# Editing a minibinder against a DUF86 domain-containing protein

The target is a DUF86 domain-containing protein, or possibly one domain of it: MKRDYKLFIKDILECIARIDEFIKGIDFDKFVQDDKTSSAVVRKIEIIGEATKNIPKHIRQRYKDVPWSDMAKMRDKITHFYFGIDYEVVWKVIKERLPEIKPIIHKILDEMEE

The starting binder has 71 residues and three helices: MSAAEREMRRIVRRYRRRYRAIEAAGDDDDDLDRFRRALDDLNGDYAAFMARFGGRRNRRRLVRRLRAVFF

A model of the two together, with the target as the first chain:
């Protein structure tokens, strides 16, 4: 049980790290023009959302500083609409939201290793 | 105010209220299901709006306002 939840936390951090690698040294215009990179980023956001859905309620309640609901909805806000993906929103998520979340998630993993 | 504008305002108000209610209910097991049902309904209302009014300008205005509800 504890090992299963830790794996999902690790998946979240890995996805954030991969996104940072994918966008290293590029701006928004290059991001939108590079379909390979933008598609890979969207895929990683989907994985973050799926991993978050697998975090049990008692863990989410223990770590209230993490925006679990927002993270789980992130995939749906980006990909669920009939009117398509807004890459400005994707860019804001990866440049602003994920960096805010990363250190909080990293702290959880550190505490689980104790 | 045009019929399209009135309908845009109605749709945006409906989903602003629903999303705020979902967030106010907190992080429970049902909130993601409620959120997805709201998005399914929104997609239906969007499709109905486009079938009734259409047009690039109307689409752009509605989409911009709907995205602002969630971000």
């Amino acid at each position: 049980m504890k090992r299963d939840y830790k794996l999902f936390i690790k998946d979240i951090l890995e996805c954030i790290a991969r996104i940072d690698e994918f966008i290293k040294g590029i701006d928004f215009d290059k991001f939108v023009q590079d379909d390979k990179t933008s598609s890979a980023v969207v895929r990683k956001i989907e994985i973050i959302g799926e991993a978050t859905k697998n975090i049990p309620k008692h863990i989410r309640q223990r770590y209230k500083d993490v925006p679990w609901s927002d993270m789980a909805k992130m995939r749906d806000k980006i990909t669920h609409f009939y009117f398509g993906i807004d890459y400005e929103v994707v860019w804001k998520v990866i440049k602003e939201r994920l960096p805010e979340i990363k250190p909080i998630i990293h702290k959880i993993l550190d505490e689980m290793e104790e | 105010m045009s019929a399209a504008e009135r309908e845009m305002r109605r749709i945006v108000r409906r989903y602003r209220r629903r999303y705020r209610a979902i967030e106010a209910a907190g992080d429970d097991d049902d909130d993601l299901d409620r959120f997805r049902r709201a998005l399914d309904d929104l997609n239906g209302d969007y499709a109905a709006f486009m079938a009734r009014f259409g047009g690039r300008r109307n689409r752009r205005r509605l989409v911009r306002r709907l995205r602002a509800v969630f971000f």

All structures here are computed, so every effect on binding is a prediction rather than a measurement.

The binder's second helix lies along the target, with F35 against target K73, D76 and K77, and L39 against target D76, H80 and F81. Further along, binder N43 and Y46 meet the target's aromatic loop of F81, Y82 and F83, which the third helix also covers. The binder ends with F71, resting on target K77 and V89.

## F71W

Problem: What happens when the binder's last residue grows from phenylalanine to tryptophan?

Solution: Predicted affinity is higher, and the edit is kept. W71 retains the contacts with target K77 and V89 and adds I78 and V93. Its larger ring probably covers more of this mostly nonpolar patch.

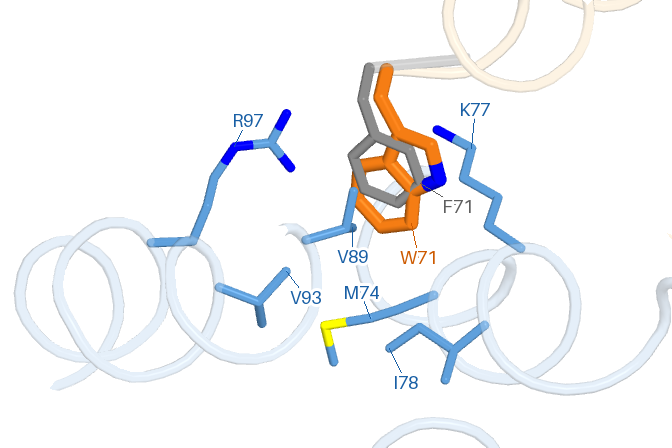
F71W, with the old side chain in gray, the new one in orange, and target residues including K77, I78, V89 and V93 in blue. Each close-up shows one of several predicted models, with close polar atoms joined by dashes; the text follows the consensus of the predictions, so the two can differ.

## L39I and Y46F

Problem: How do two conservative edits in helix 2, L39I and Y46F, fare together?

Solution: The pair is predicted to diminish binding and is dropped. I39 keeps target H80 and F81 but loses D76, while F46 touches target Y82 and F83 as tyrosine does. Binder D40 also loses its hydrogen bond to target H80. This variant cannot separate the two edits' effects.

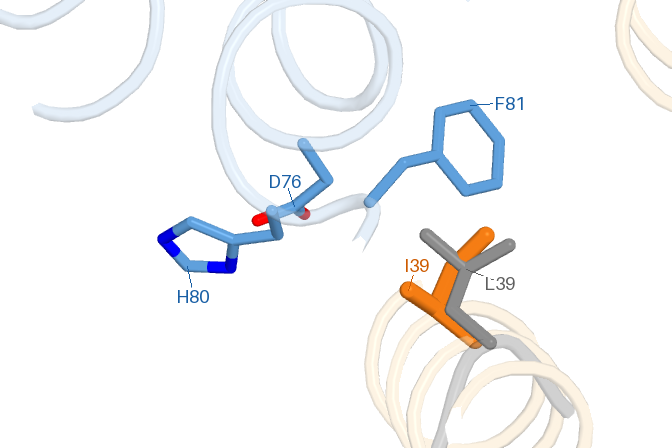
L39I beside target D76, H80 and F81.

## E23G and W71F

Problem: What follows from combining E23G in helix 1 with W71F at the binder's end?

Solution: The predicted effect is negative, so neither edit stays. Glycine removes a negative charge near target D70, but F71 gives up target I78 and V93 while picking up F81. The lost packing may outweigh any relief from repulsion, and glycine may also loosen the helix.

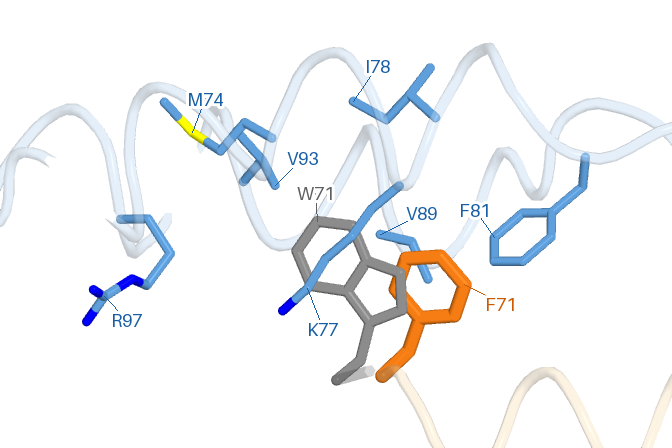
W71F among target K77, I78, F81, V89 and V93.

## L32Y and F35L

Problem: Helix 2 gains a ring through L32Y and loses one through F35L. What is the net result?

Solution: The exchange is predicted to stabilize the complex, and both edits join W71 in the best design so far. L32 touches target K53 and K73, whereas Y32 touches K53 and A72 and hydrogen-bonds to target R60, plausibly through its hydroxyl. L35 keeps phenylalanine's partners. Nearby, binder D27 and D30 gain polar contacts with target S69 and R60, while binder D31 loses its salt bridge to target K73. Neither edit can claim the gain alone.

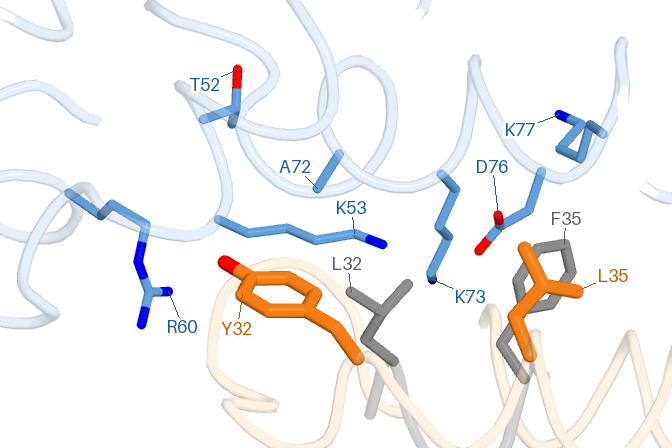
L32Y and F35L with target K53, R60, A72, K73, D76 and K77.

## R67K

Problem: Does R67K, which keeps a positive charge in helix 3, make a difference?

Solution: Predicted affinity is lower, and arginine stays. Lysine still lies against target F83 and D86, even forming a salt bridge with D86, but lacks arginine's hydrogen bond to the target G84 backbone. Arginine's broader set of donors seems to suit this loop better.

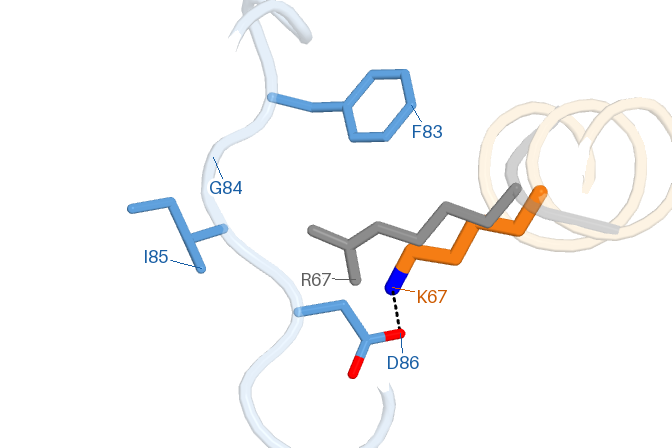
R67K near target F83, G84 and D86.

## E23D

Problem: What does shortening an acidic side chain in helix 1 with E23D do?

Solution: It is predicted to be very harmful and is discarded. E23 only grazes target K73, yet with D23 the binder has no reliable placement. The contacts do not explain so large an effect.

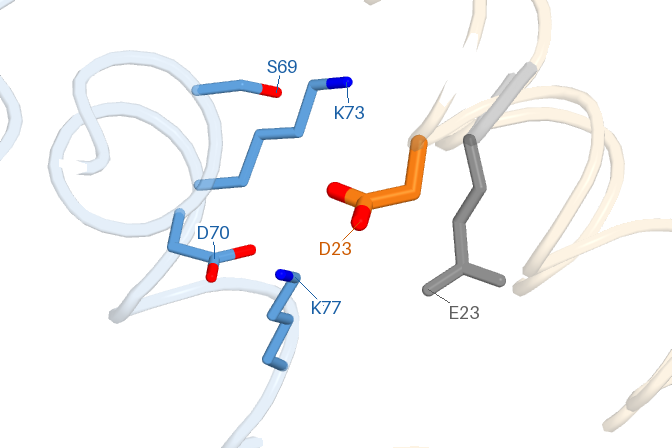
E23D near target S69, D70, K73 and K77.

## L39M and R67K

Problem: How does the binder respond to L39M in helix 2 alongside R67K in helix 3?

Solution: Predicted affinity is far lower, and both edits are set aside. M39 loses target D76, K67 again misses target G84, and binder L42 and N43 stop packing against target F81. Since R67K alone costs less, flexible methionine probably adds to the damage.

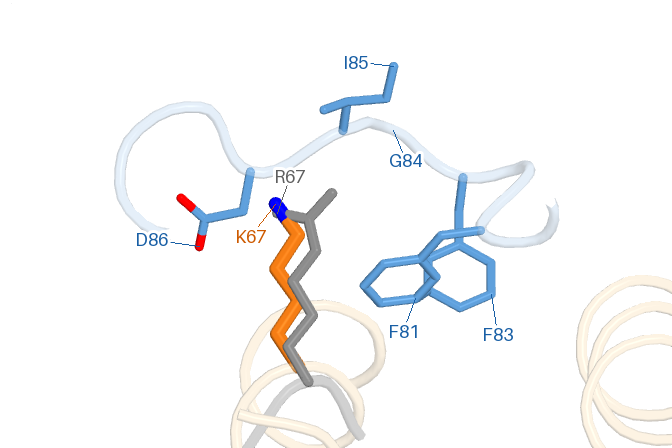
R67K with target F81, F83, G84 and D86.

## W71F

Problem: What happens when the terminal edit W71F is made alone?

Solution: It is predicted to destabilize the complex, so tryptophan remains. F71 holds target K77 and V89 but loses I78, V93 and a hydrogen bond to the K77 backbone. Tryptophan's size and its ring NH may both matter.

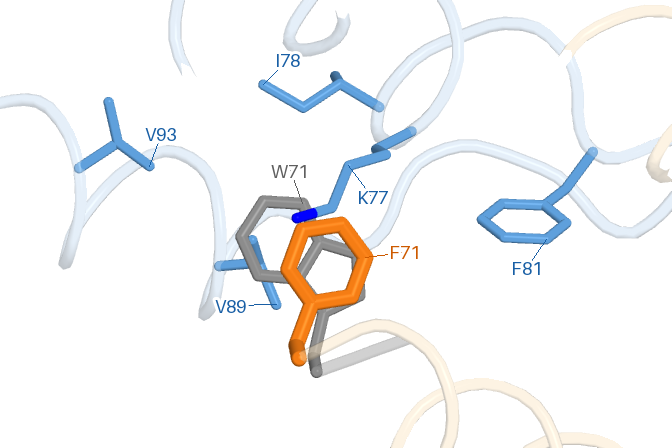
W71F beside target K77, I78, V89 and V93.

## L39D

Problem: L39D puts a charge in the middle of helix 2. With what result?

Solution: The predicted effect is strongly negative, and the edit is rejected. Leucine sits against target D76, H80 and F81, while the aspartate variant finds no dependable binding position. Burying a carboxylate next to target D76 would likely bring both repulsion and a cost for shedding water.

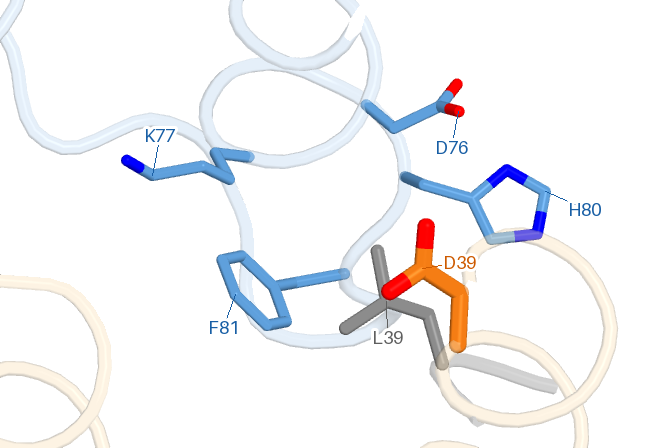
L39D, overlaid on the earlier design's pose, with target D76, H80 and F81.

## D27A and D28N

Problem: What comes of neutralizing the loop between the first two helices with D27A and D28N?

Solution: This is predicted to diminish binding sharply, so both aspartates stay. Binder D27 contacts target R60, W68 and S69, and D28 forms a salt bridge with target K64. After the edits, the binder's placement is uncertain. Negative charge probably suits this basic region, though the two contributions are not separated.

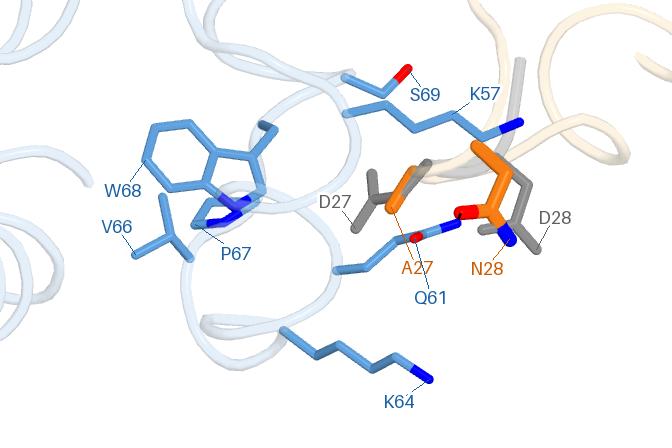
D27A and D28N near target K57, K64, W68 and S69.

## N43H and Y46W

Problem: How do the larger side chains of N43H and Y46W fare in helix 2?

Solution: Together they are predicted to destabilize the complex severely, and neither is kept. N43 hydrogen-bonds to the backbone of target H80 and Y82, and Y46 leans on target Y82 and F83. The variant yields no trustworthy arrangement, perhaps because the new rings crowd the loop or disrupt those bonds.

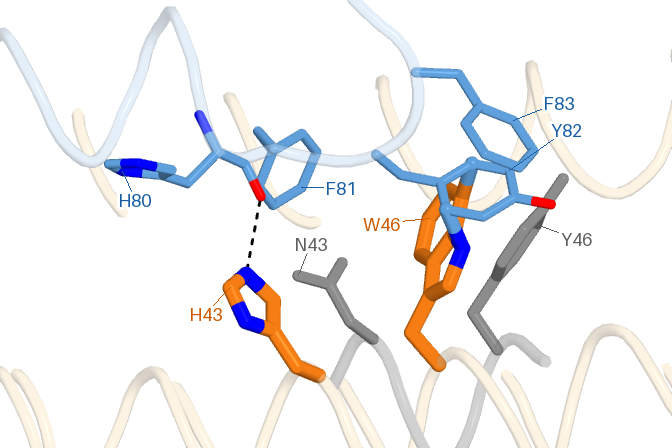
N43H and Y46W with target H80, F81, Y82 and F83.

## Y32L and W71F

Problem: What if Y32L in helix 2 and W71F at the end restore two starting residues?

Solution: Predicted affinity is much lower, leaving the best design so far unchanged. L32 loses the hydrogen bond to target R60, and binder D27 and D30 lose their links to it too. F71 again forfeits target I78 and V93. The drop exceeds that of W71F alone, suggesting that Y32 matters in this setting.

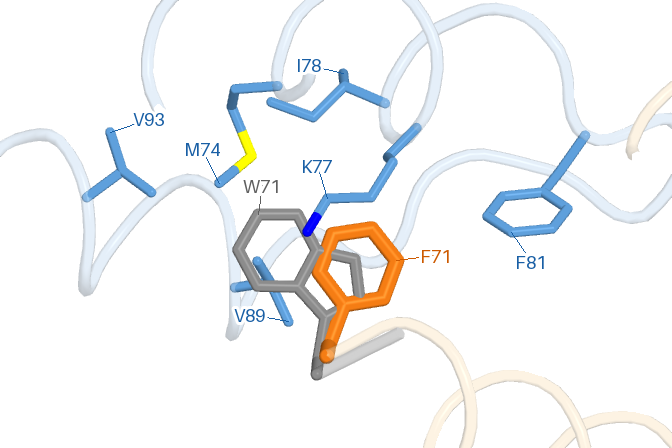
W71F near target M74, K77, I78, F81, V89 and V93.

## W71A

Problem: What is the effect of trimming the last side chain to a methyl group with W71A?

Solution: The edit is predicted to be highly harmful and is dropped. Alanine is presumably too small to span target K77, I78, V89 and V93 as tryptophan does, and no convincing complex emerges. The predictions here follow size: tryptophan, then phenylalanine, then alanine.

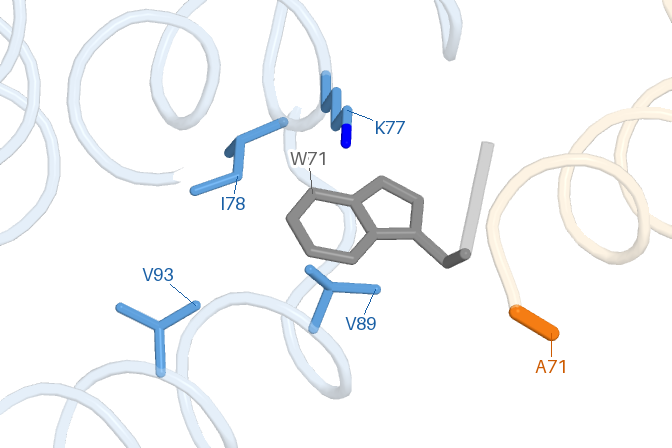
W71A with target K77, I78, V89 and V93.

## R36S

Problem: R36S swaps a long basic side chain in helix 2 for a small polar one. How does it do?

Solution: It is predicted to diminish binding greatly, so R36 stays. Although close to the target's positive K53 and R75, arginine forms a salt bridge with target D76 and rests against H80. With serine, the binder cannot be placed reliably, suggesting that these contacts outweigh the repulsion.

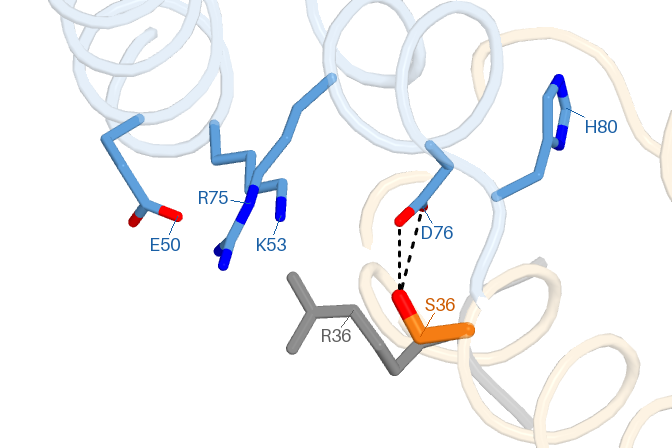
R36S among target K53, R75, D76 and H80.

## L39I

Problem: What does L39I in helix 2 do by itself?

Solution: It is predicted to boost binding and is carried forward. I39 meets the same target residues as leucine, D76, H80 and F81, while binder L42 loses target F83, so the contacts do not explain the gain. The earlier setback involving L39I may reflect Y46F or the different residues then at binder positions 32 and 35.

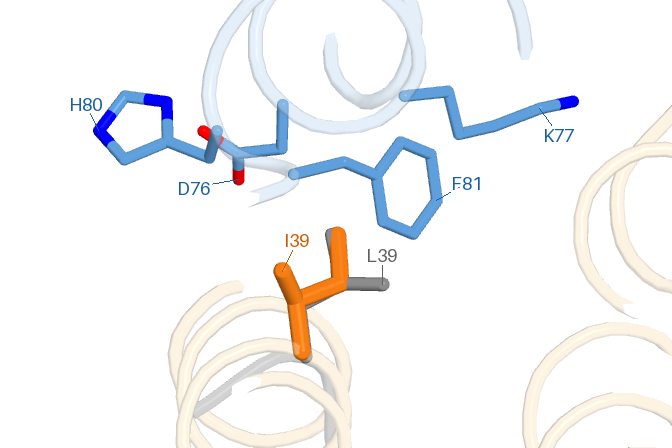
L39I beside target D76, K77, H80 and F81.

## D31S and L42V

Problem: How does shrinking two helix 2 side chains with D31S and L42V turn out?

Solution: The predicted effect is positive, and both edits are kept. D31 has no stable target partner, S31 just brushes target K73, and V42 keeps leucine's contact with target F81. Binder D27 and D28 gain salt bridges to target R60 and K57, though some contacts elsewhere disappear. The acidic loop may settle better, but neither edit is tested alone.

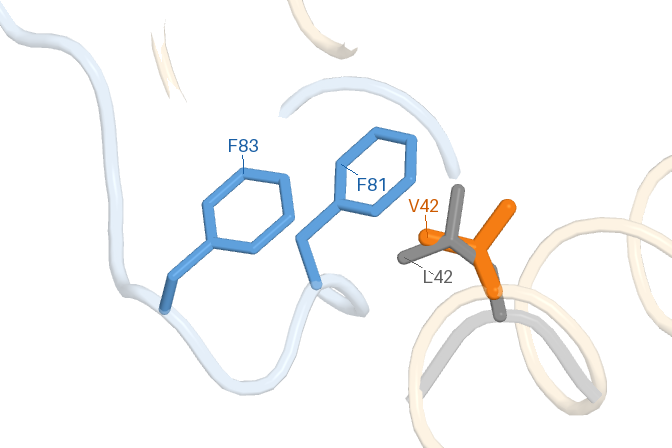
L42V near target F81 and F83.

## What this target wants from a binder

The best design overall carries D31S, L32Y, F35L, L39I, L42V and F71W. Its interface is modeled with confidence, and its predicted affinity is far higher than the starting design's.

Final sequence: MSAAEREMRRIVRRYRRRYRAIEAAGDDDDSYDRLRRAIDDVNGDYAAFMARFGGRRNRRRLVRRLRAVFW

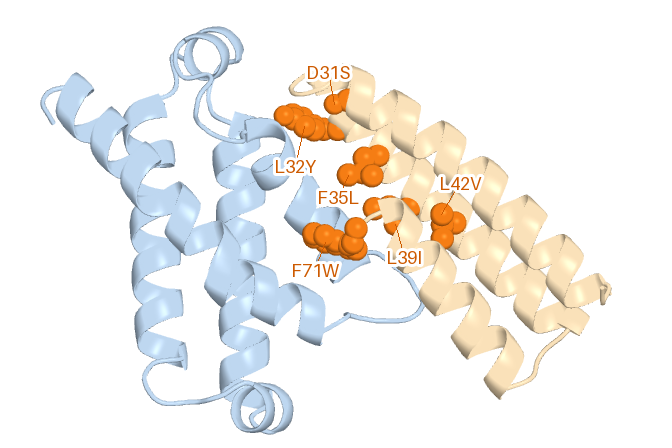
The whole final complex, with the target in pale blue, the binder in pale orange, and side chains that differ from the start as orange spheres.

The predictions favor tryptophan at binder position 71, against target K77, I78 and V89, and a branched nonpolar residue, preferably isoleucine, at 39, against target H80 and F81. They favor arginine at 36, beside target H80, and at 67, where it reaches the target G84 backbone.

Other preferences rest on paired edits: binder N43 and Y46 along the target's aromatic loop, acidic D27 and D28 facing target R60 and K57, Y32 with L35, and S31 with V42.

The predictions disfavor smaller residues at binder position 71, aspartate at 39 or 23, serine at 36, lysine at 67, neutralizing 27 and 28 together, and enlarging 43 and 46 together. Against this target, a side chain's reach and shape appear to matter even when its charge stays the same.